Target: DUF4911 domain-containing protein, from bacteria.

Target sequence: MSLRHGSSPGNDVNAGKDMSREATVLFCCHLAPRNICLLRFLLEGYDGLATMTTVSAAAGLVYCLASGGQGESLRRLLEDFSAEGLIYSFVRVNAFELRRCLLN

Starting minibinder sequence: NSFLFLYKKAKKLFKKRMKEVKELLKSIEKSKIFENFEKMGEEIIKTTDKNNPESLKKASEELMALSLAIEIAKKREEKKKKN

Structure prediction before any mutation:
């Protein structure tokens, strides 16, 4: 199928209006609640890497949304933090999986 | 007020950690990560209302956490410098 309406070659991108699904690398992190502020500062120190949102402060559940193109960098950072004991564990999730972290 | 004392201690620790990192970084030019930590700490100090105990408590907790974040990042960045 050639590019009949688009003048730009290689413009076969899905009509994905949900940019978060296509560009999203999202991790759900479990950590001691006292470490949430610490994790936020670390992520902000590595600016342009990720945004953190607290899912449950009492349960120590947050998610980290990688900036575009930063998913591997964020994953490596979270691995380092797990090795240091800052976080207990993390797992990659998609938008539909976020609800499972809340319901646990 | 007791939170003022905690705030002063936390601020002193943050300043000490930044000074230590800056001295270390004289041989490592322009680490953006530590510039970001300094900006965060100065913003906490700037926005702390010393007449509000809740503001002092929050700033104390944040400056203590930030000081630990600086140490964690320092350790990680030193490890990355090694071949």

All structures and outcomes described here are predicted by a model, not measured in an experiment.

## Design 1: N1Q/I33K/M40K

N1Q/I33K/M40K ranks far worse than the starting binder, which remains the parent. In the parent's second helix, Ile33 lies against target Gly45 and Tyr46, and Met40 against target Phe41 and Glu44; the N-terminal Asn1 makes no lasting contact. The model cannot place the variant with confidence. Putting charges at these nonpolar contacts is a plausible cause, though the substitutions are not separated here.

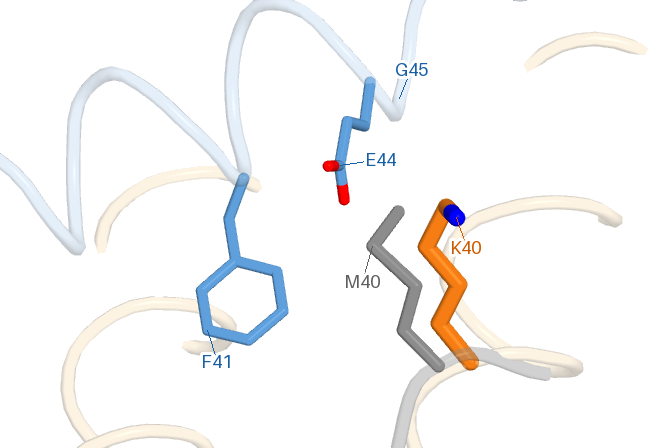
M40K beside target Phe41, Glu44 and Gly45, with the old side chain in gray, the new one in orange and the target's residues in blue. Dashes in these pictures mark polar contacts in a single prediction; the discussion ignores those that don't recur across predictions.

## Design 2: E77V

E77V is computed to be highly unfavorable. Glu77, in the binder's third helix, hydrogen-bonds to Tyr46 in a target loop. Valine is shorter and has no side-chain group that can make this bond, and no reliable complex is predicted. The polar link to the tyrosine probably helps fix the binder's position.

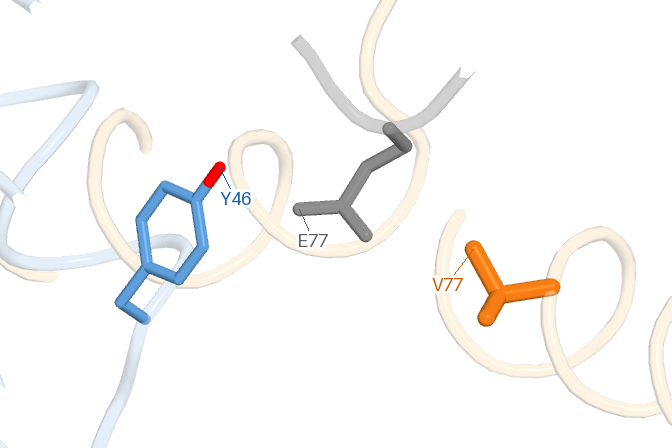
E77V near target Tyr46, with the variant overlaid on the parent's pose.

## Design 3: L66V/L68V

With L66V/L68V, the binder is much less likely to bind, by the model. Both positions are in the third helix, where Leu66 touches target Phe41 and Leu68 touches target Leu38. The valines keep the same partners, so the contacts alone do not explain the drop. Valine's shorter reach and weaker preference for helices may contribute.

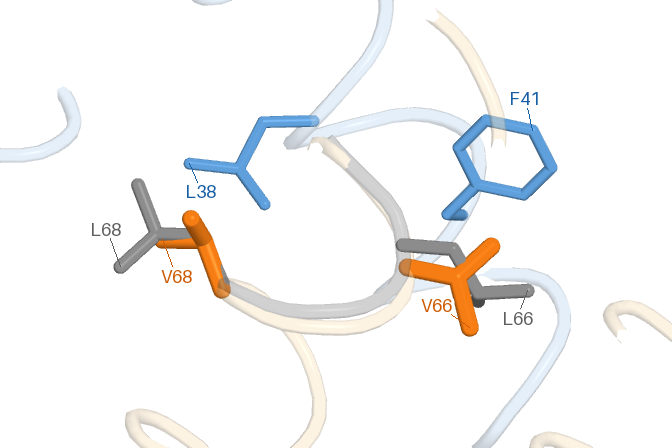
L66V/L68V with target Leu38 and Phe41.

## Design 4: N36H

N36H ranks worse than the parent. Asn36, in the binder's second helix, rests on target Gly45 and hydrogen-bonds to its backbone. His36 gives up both interactions and lies against target Asp47 instead, while binder Arg76 stops packing against target Asp80. In this setting, the new contact seems not to make up for the lost backbone bond.

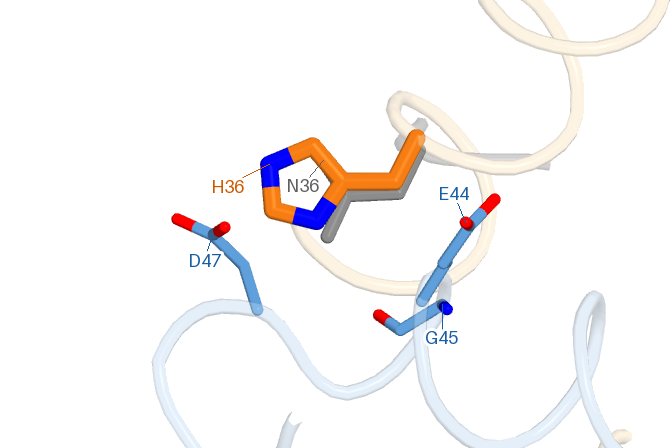
N36H with target Glu44, Gly45 and Asp47.

## Design 5: L66Y/L68W/E77Y

L66Y/L68W/E77Y is expected to hurt badly, and the model finds no dependable binding mode. Large aromatic rings replace the third-helix leucines that meet target Phe41 and Leu38, along with the glutamate that bonds to target Tyr46. Crowding is possible, but removing Glu77 was already very costly in design 2, so this result says little about the rings at 66 and 68.

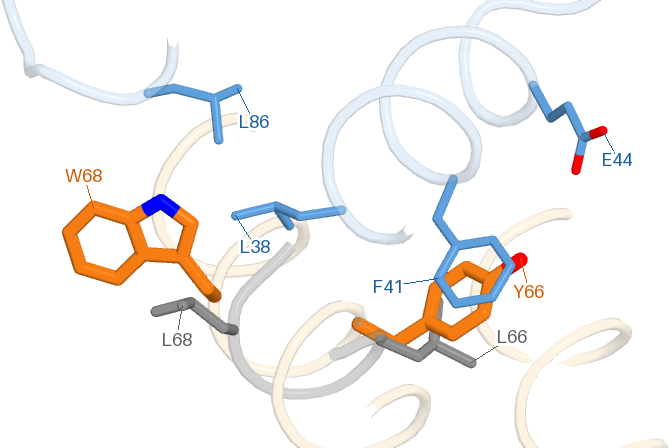
L66Y/L68W with target Leu38, Phe41, Glu44 and Leu86.

## Design 6: L6N/I33V/R76E

L6N/I33V/R76E ranks far below the parent, with no trustworthy placement on the target. Binder Arg76, in the third helix, normally hydrogen-bonds to target Tyr46, lies against target Leu77 and Asp80, and forms a salt bridge with that aspartate. Glutamate would put like charges together. Valine also shortens the side chain facing target Gly45 and Tyr46, and Leu6, though without a stable target contact, may support the first helix. Any of these changes could contribute.

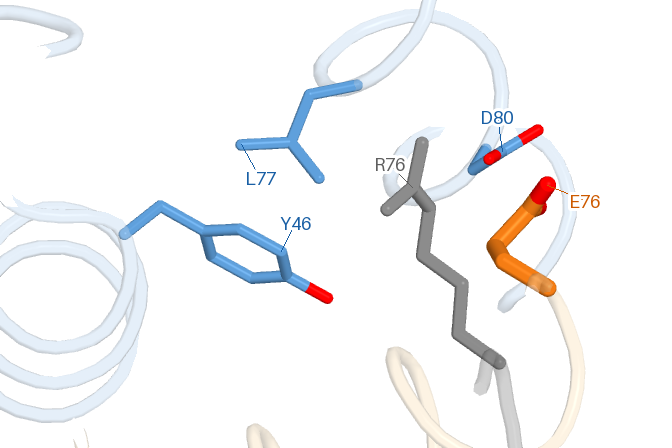
R76E superimposed on the parent's pose, with target Tyr46, Leu77 and Asp80.

## Design 7: A69L

The model rates A69L as strongly unfavorable. Ala69 in the binder's third helix sits against target Leu42, and with leucine in its place the complex is no longer predicted with confidence. A hydrophobic partner might seem to invite a larger hydrophobic residue, but the helices probably approach too closely here to admit one.

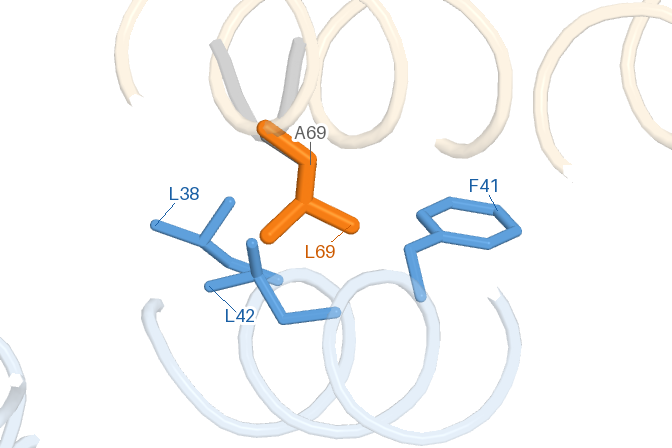
A69L placed on the parent's pose, with target Leu38, Phe41 and Leu42.

## Design 8: A69M

A69M also ranks far worse. Methionine is unbranched and more flexible than leucine, yet substituting it for the alanine against target Leu42 again leaves the binder's placement uncertain. This suggests that size, more than shape, is the limit at binder position 69.

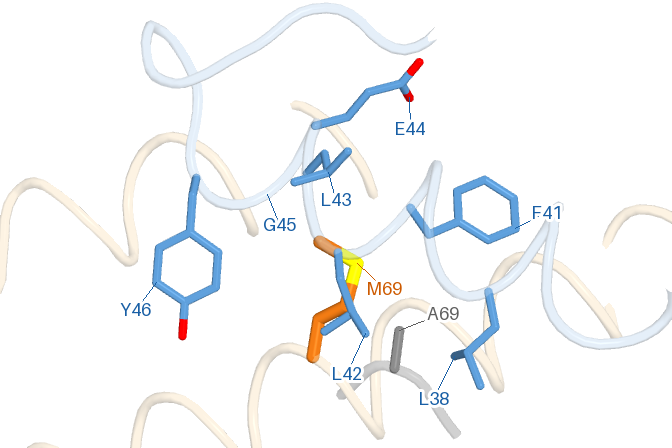
A69M overlaid on the parent's pose, with target Leu38 and the stretch from Phe41 to Tyr46.

## Design 9: I33F/R76A

I33F/R76A makes the binder far less likely to bind, by the model, and no convincing complex emerges. Phenylalanine adds a rigid ring where Ile33 fits against target Gly45 and Tyr46. Alanine at binder position 76 can provide neither the hydrogen bond to target Tyr46 nor the salt bridge to target Asp80. Either added bulk or lost polar anchoring could account for the result.

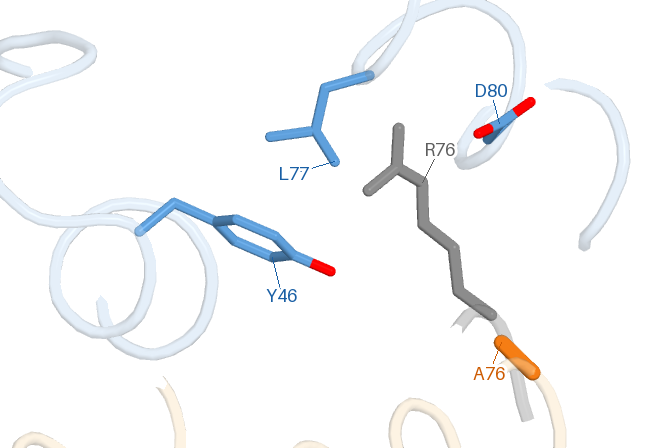
R76A set on the parent's pose, with target Tyr46, Leu77 and Asp80.

## Design 10: L24I/A65Y/L68E

L24I/A65Y/L68E ranks better and becomes the parent. In the binder's third helix, Tyr65 keeps the alanine's contacts with target Cys37 and Phe41 and also reaches target Leu38. Glu68 lies against Leu38 as the leucine did, presumably through the nonpolar part of its side chain. Position 24, in the first helix, has no persistent target contact before or after. Broader coverage of the target helix may help, but no substitution can be credited individually.

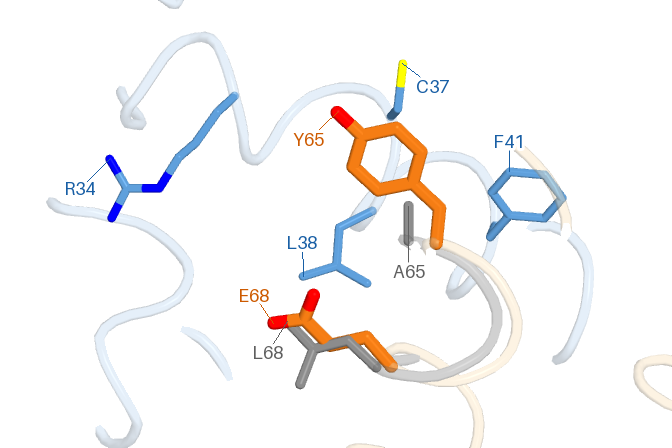
A65Y/L68E with target Arg34, Cys37, Leu38 and Phe41.

## Design 11: F37I/I72M/A73S

Against the new parent, F37I/I72M/A73S is computed to be very unfavorable. Binder Phe37, in the second helix, covers target Leu42 and Gly45. In the third helix, Ile72 meets target Leu38, Leu42 and Phe81, and Ala73 only grazes target Leu42 and Tyr46. The variant has no well-defined binding mode. All the substitutions surround Leu42, so together they may spoil the nonpolar packing around it.

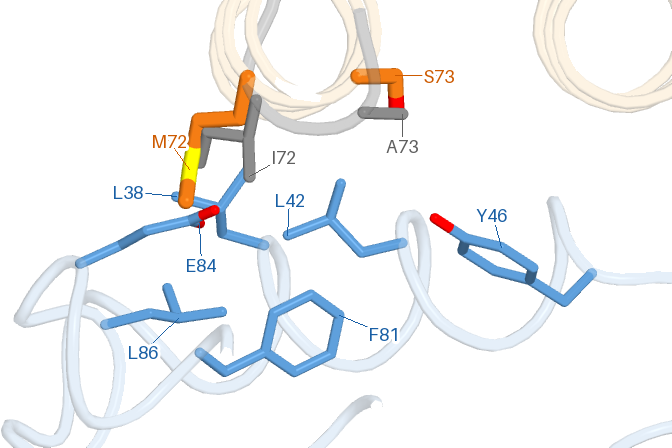
I72M/A73S with nearby target residues, including Leu38, Leu42, Tyr46 and Phe81.

## Design 12: I33L/N36H

I33L/N36H is expected to help, and both substitutions are carried forward. Binder Ile33 touches only target Tyr46 in the parent, whereas Leu33 reaches Gly45 as well. His36 trades the asparagine's interactions with target Gly45 for a hydrogen bond to the backbone of target Glu44 and contact with Asp47. Binder Ile72 loses its contact with target Phe81.

N36H alone ranked worse in design 4, where the histidine made no backbone bond. Its effect may depend on its neighbors, or Leu33 may outweigh its cost; the parent has also changed since then.

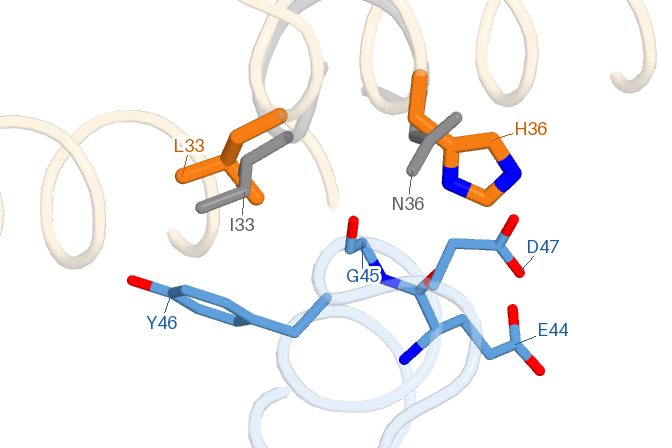
N36H/I33L with target Glu44, Gly45, Tyr46 and Asp47.

## Design 13: E62Q/A69V/R76H

E62Q/A69V/R76H ranks far worse, and the model cannot settle on a complex. All the changes are in the binder's third helix. Glutamine removes the charge of Glu62, which touches target Phe41, and valine enlarges Ala69, now against both Phe41 and Leu42. Histidine is shorter than arginine and mostly neutral, making it an unlikely salt-bridge partner for target Asp80. The last two changes echo earlier losses, but their shares are unknown.

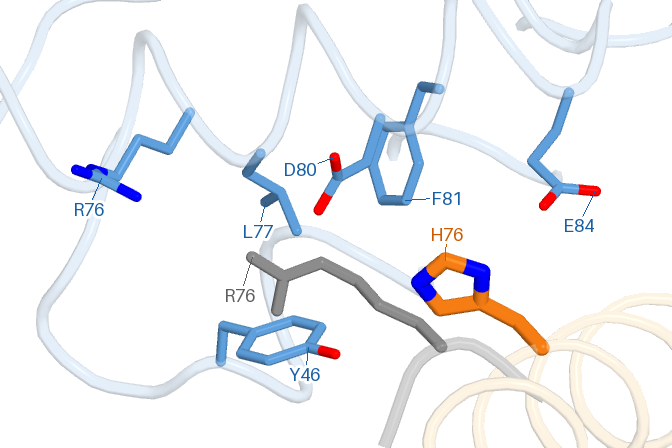
R76H superimposed on the parent's pose, among target residues including Tyr46, Leu77, Asp80 and Phe81.

## Design 14: Y65N

Y65N is computed to be favorable and gives the next parent. The smaller, polar Asn65 touches target Cys37 and Phe41, just as Tyr65 does in the parent. The contacts change elsewhere: binder Ile72 regains target Phe81, binder Glu77 now packs against target Tyr46, and binder His36 loses its bond to the backbone of target Glu44. Removing the ring may let the third helix settle slightly differently. Evidently, position 65 does not need an aromatic side chain.

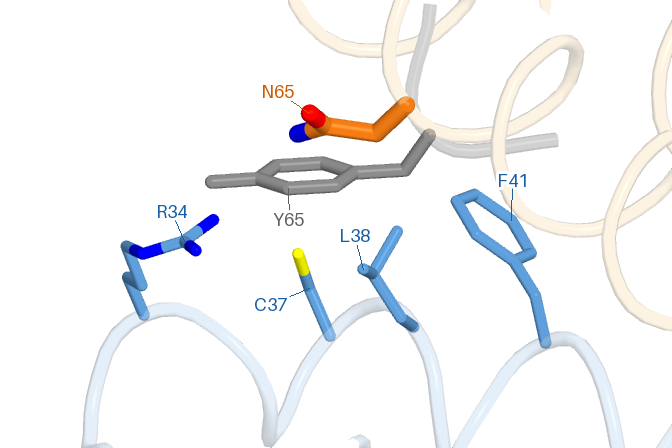
Y65N with target Arg34, Cys37, Leu38 and Phe41.

## Design 15: I44F/E62I/N65V

With I44F/E62I/N65V, the binder ranks far below the parent and cannot be placed reliably. Ile44 in the binder's second helix packs against target Phe41, Glu62 in the third helix just brushes that ring, and Asn65 touches both it and target Cys37. The substitutions make the surroundings of Phe41 bulkier or more hydrophobic. They may crowd the ring or disturb the binder's helices, and the data do not distinguish these possibilities.

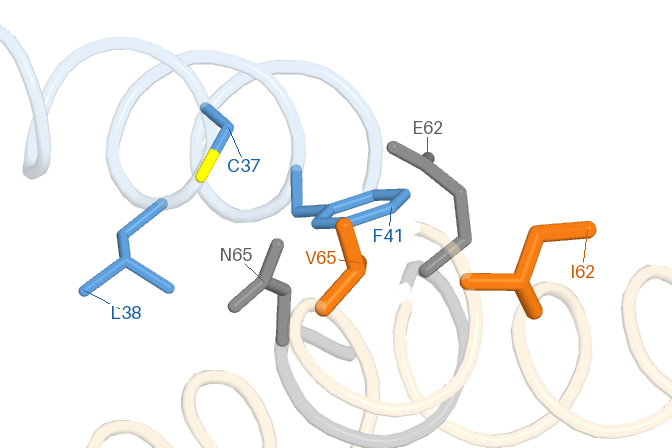
N65V/E62I overlaid on the parent's pose, with target Cys37, Leu38 and Phe41.

## Design 16: A69R/R76K

A69R/R76K is expected to hurt severely, and no credible complex is predicted. Arginine puts a long, charged side chain where binder Ala69 meets target Phe41 and Leu42. Lysine at binder position 76 keeps the positive charge for target Asp80, but lacks the broad guanidinium group that helps arginine engage Tyr46 too. Enlarging Ala69 was enough for a large loss in designs 7 and 8, so lysine's suitability remains open.

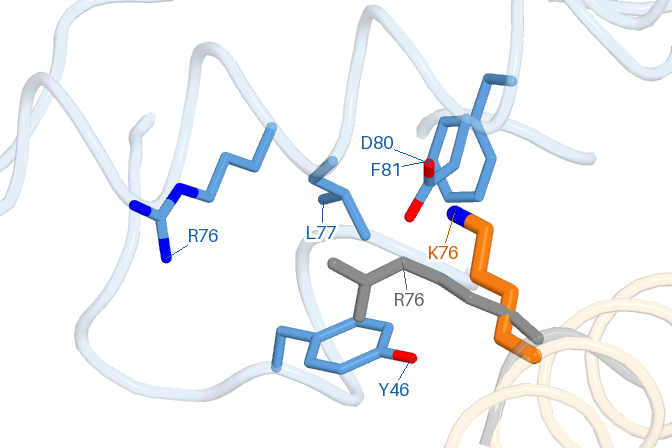
R76K placed on the parent's pose, among target residues including Tyr46, Leu77 and Asp80.

## Design 17: L33K

L33K leaves the binder much less likely to bind, by the model. Where Leu33 rests on target Gly45 and Tyr46, lysine only skims Gly45. The effect spreads: binder His36 loses the hydrogen bond it makes to the Gly45 backbone in the parent, binder Glu77 loses its bond to Tyr46, and binder Arg76 stops packing against target Asp80. A nonpolar residue at 33 appears to support the polar contacts around it.

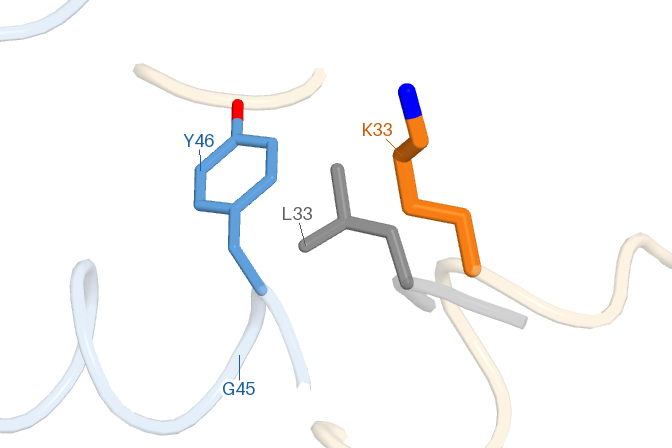
L33K with target Gly45 and Tyr46.

## Design 18: E62K/E68Q/E77R

E62K/E68Q/E77R ranks far worse, with the binder's position left uncertain. These third-helix glutamates have different roles: Glu62 is in marginal contact with target Phe41, Glu68 lies against target Leu38, and Glu77 both hydrogen-bonds to and packs against target Tyr46. Arginine cannot accept a hydrogen bond as glutamate does, so the result fits design 2. The large shift toward positive charge may also matter.

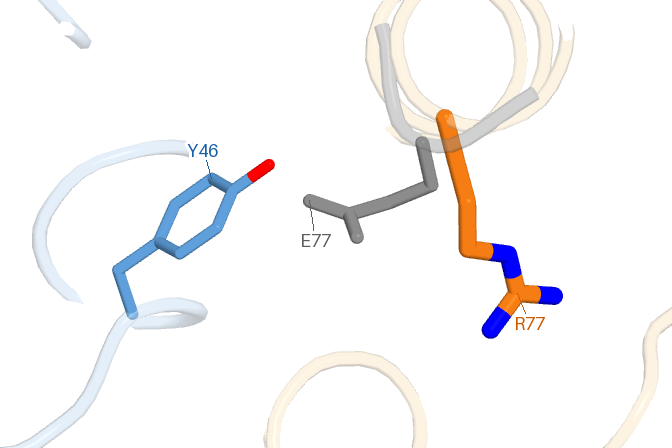
E77R set on the parent's pose, near target Tyr46.

## Design 19: L33A

L33A is computed to be highly unfavorable, and the model offers no reliable complex. Alanine is nonpolar and suits a helix, but is probably too short to cover target Gly45 and Tyr46 as binder Leu33 does. Together with L33K, this suggests that the position needs both hydrophobic character and sufficient reach.

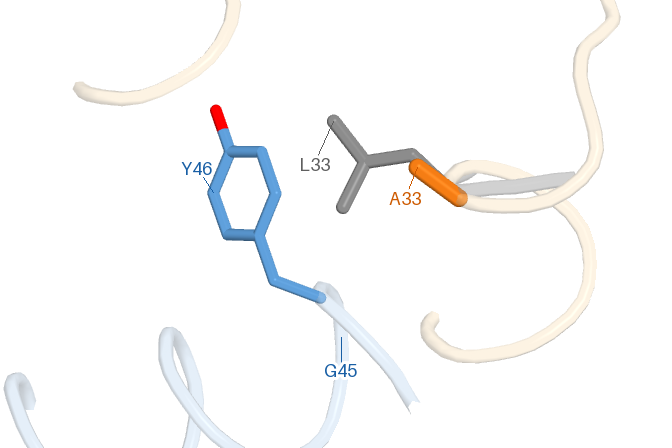
L33A overlaid on the parent's pose, with target Gly45 and Tyr46.

## The final design and what the target favors

Design 14 is the best overall. It carries L24I/I33L/N36H/A65N/L68E relative to the starting binder, ranks far better than it, and has a confidently predicted interface.

Final sequence: NSFLFLYKKAKKLFKKRMKEVKEILKSIEKSKLFEHFEKMGEEIIKTTDKNNPESLKKASEELMNLSEAIEIAKKREEKKKKN

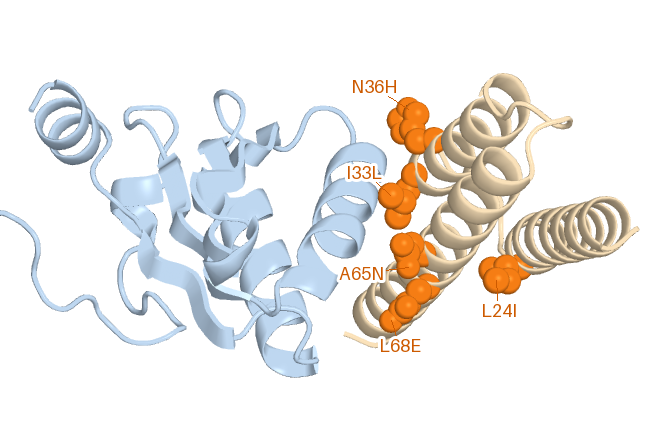
The final complex, with the target in pale blue, the binder in pale orange and the side chains that differ from the start as orange spheres.

The predictions favor a closely fitted, mostly nonpolar surface over the target helix bearing Leu38, Phe41 and Leu42. Binder Met40, Ile44 and Leu66 surround Phe41, while binder Phe37 and Ile72 cover Leu42, with Ile72 also reaching target Phe81. These residues were changed only in combinations, all of which ranked far worse. The evidence is clearer at binder position 69, where alanine is favored and even leucine or methionine alone is very costly. Polar residues are tolerated nearby, with binder Asn65 ranking above tyrosine against target Cys37 and Phe41, and binder Glu68 lying against target Leu38.

At the target's Gly45 and Tyr46, the model favors a medium-sized aliphatic residue at binder position 33, leucine in the best design. Binder His36 bonds to the Gly45 backbone there, though histidine ranked better only alongside Leu33 in a later parent. Binder Glu77 hydrogen-bonds to Tyr46, and binder Arg76 links Tyr46 with target Asp80. Every design that replaced either ranks far worse, although only Glu77 was changed alone.

The predictions therefore argue against added bulk at binder position 69, a charged or very small residue at 33, and removing the polar partners of target Tyr46 and Asp80.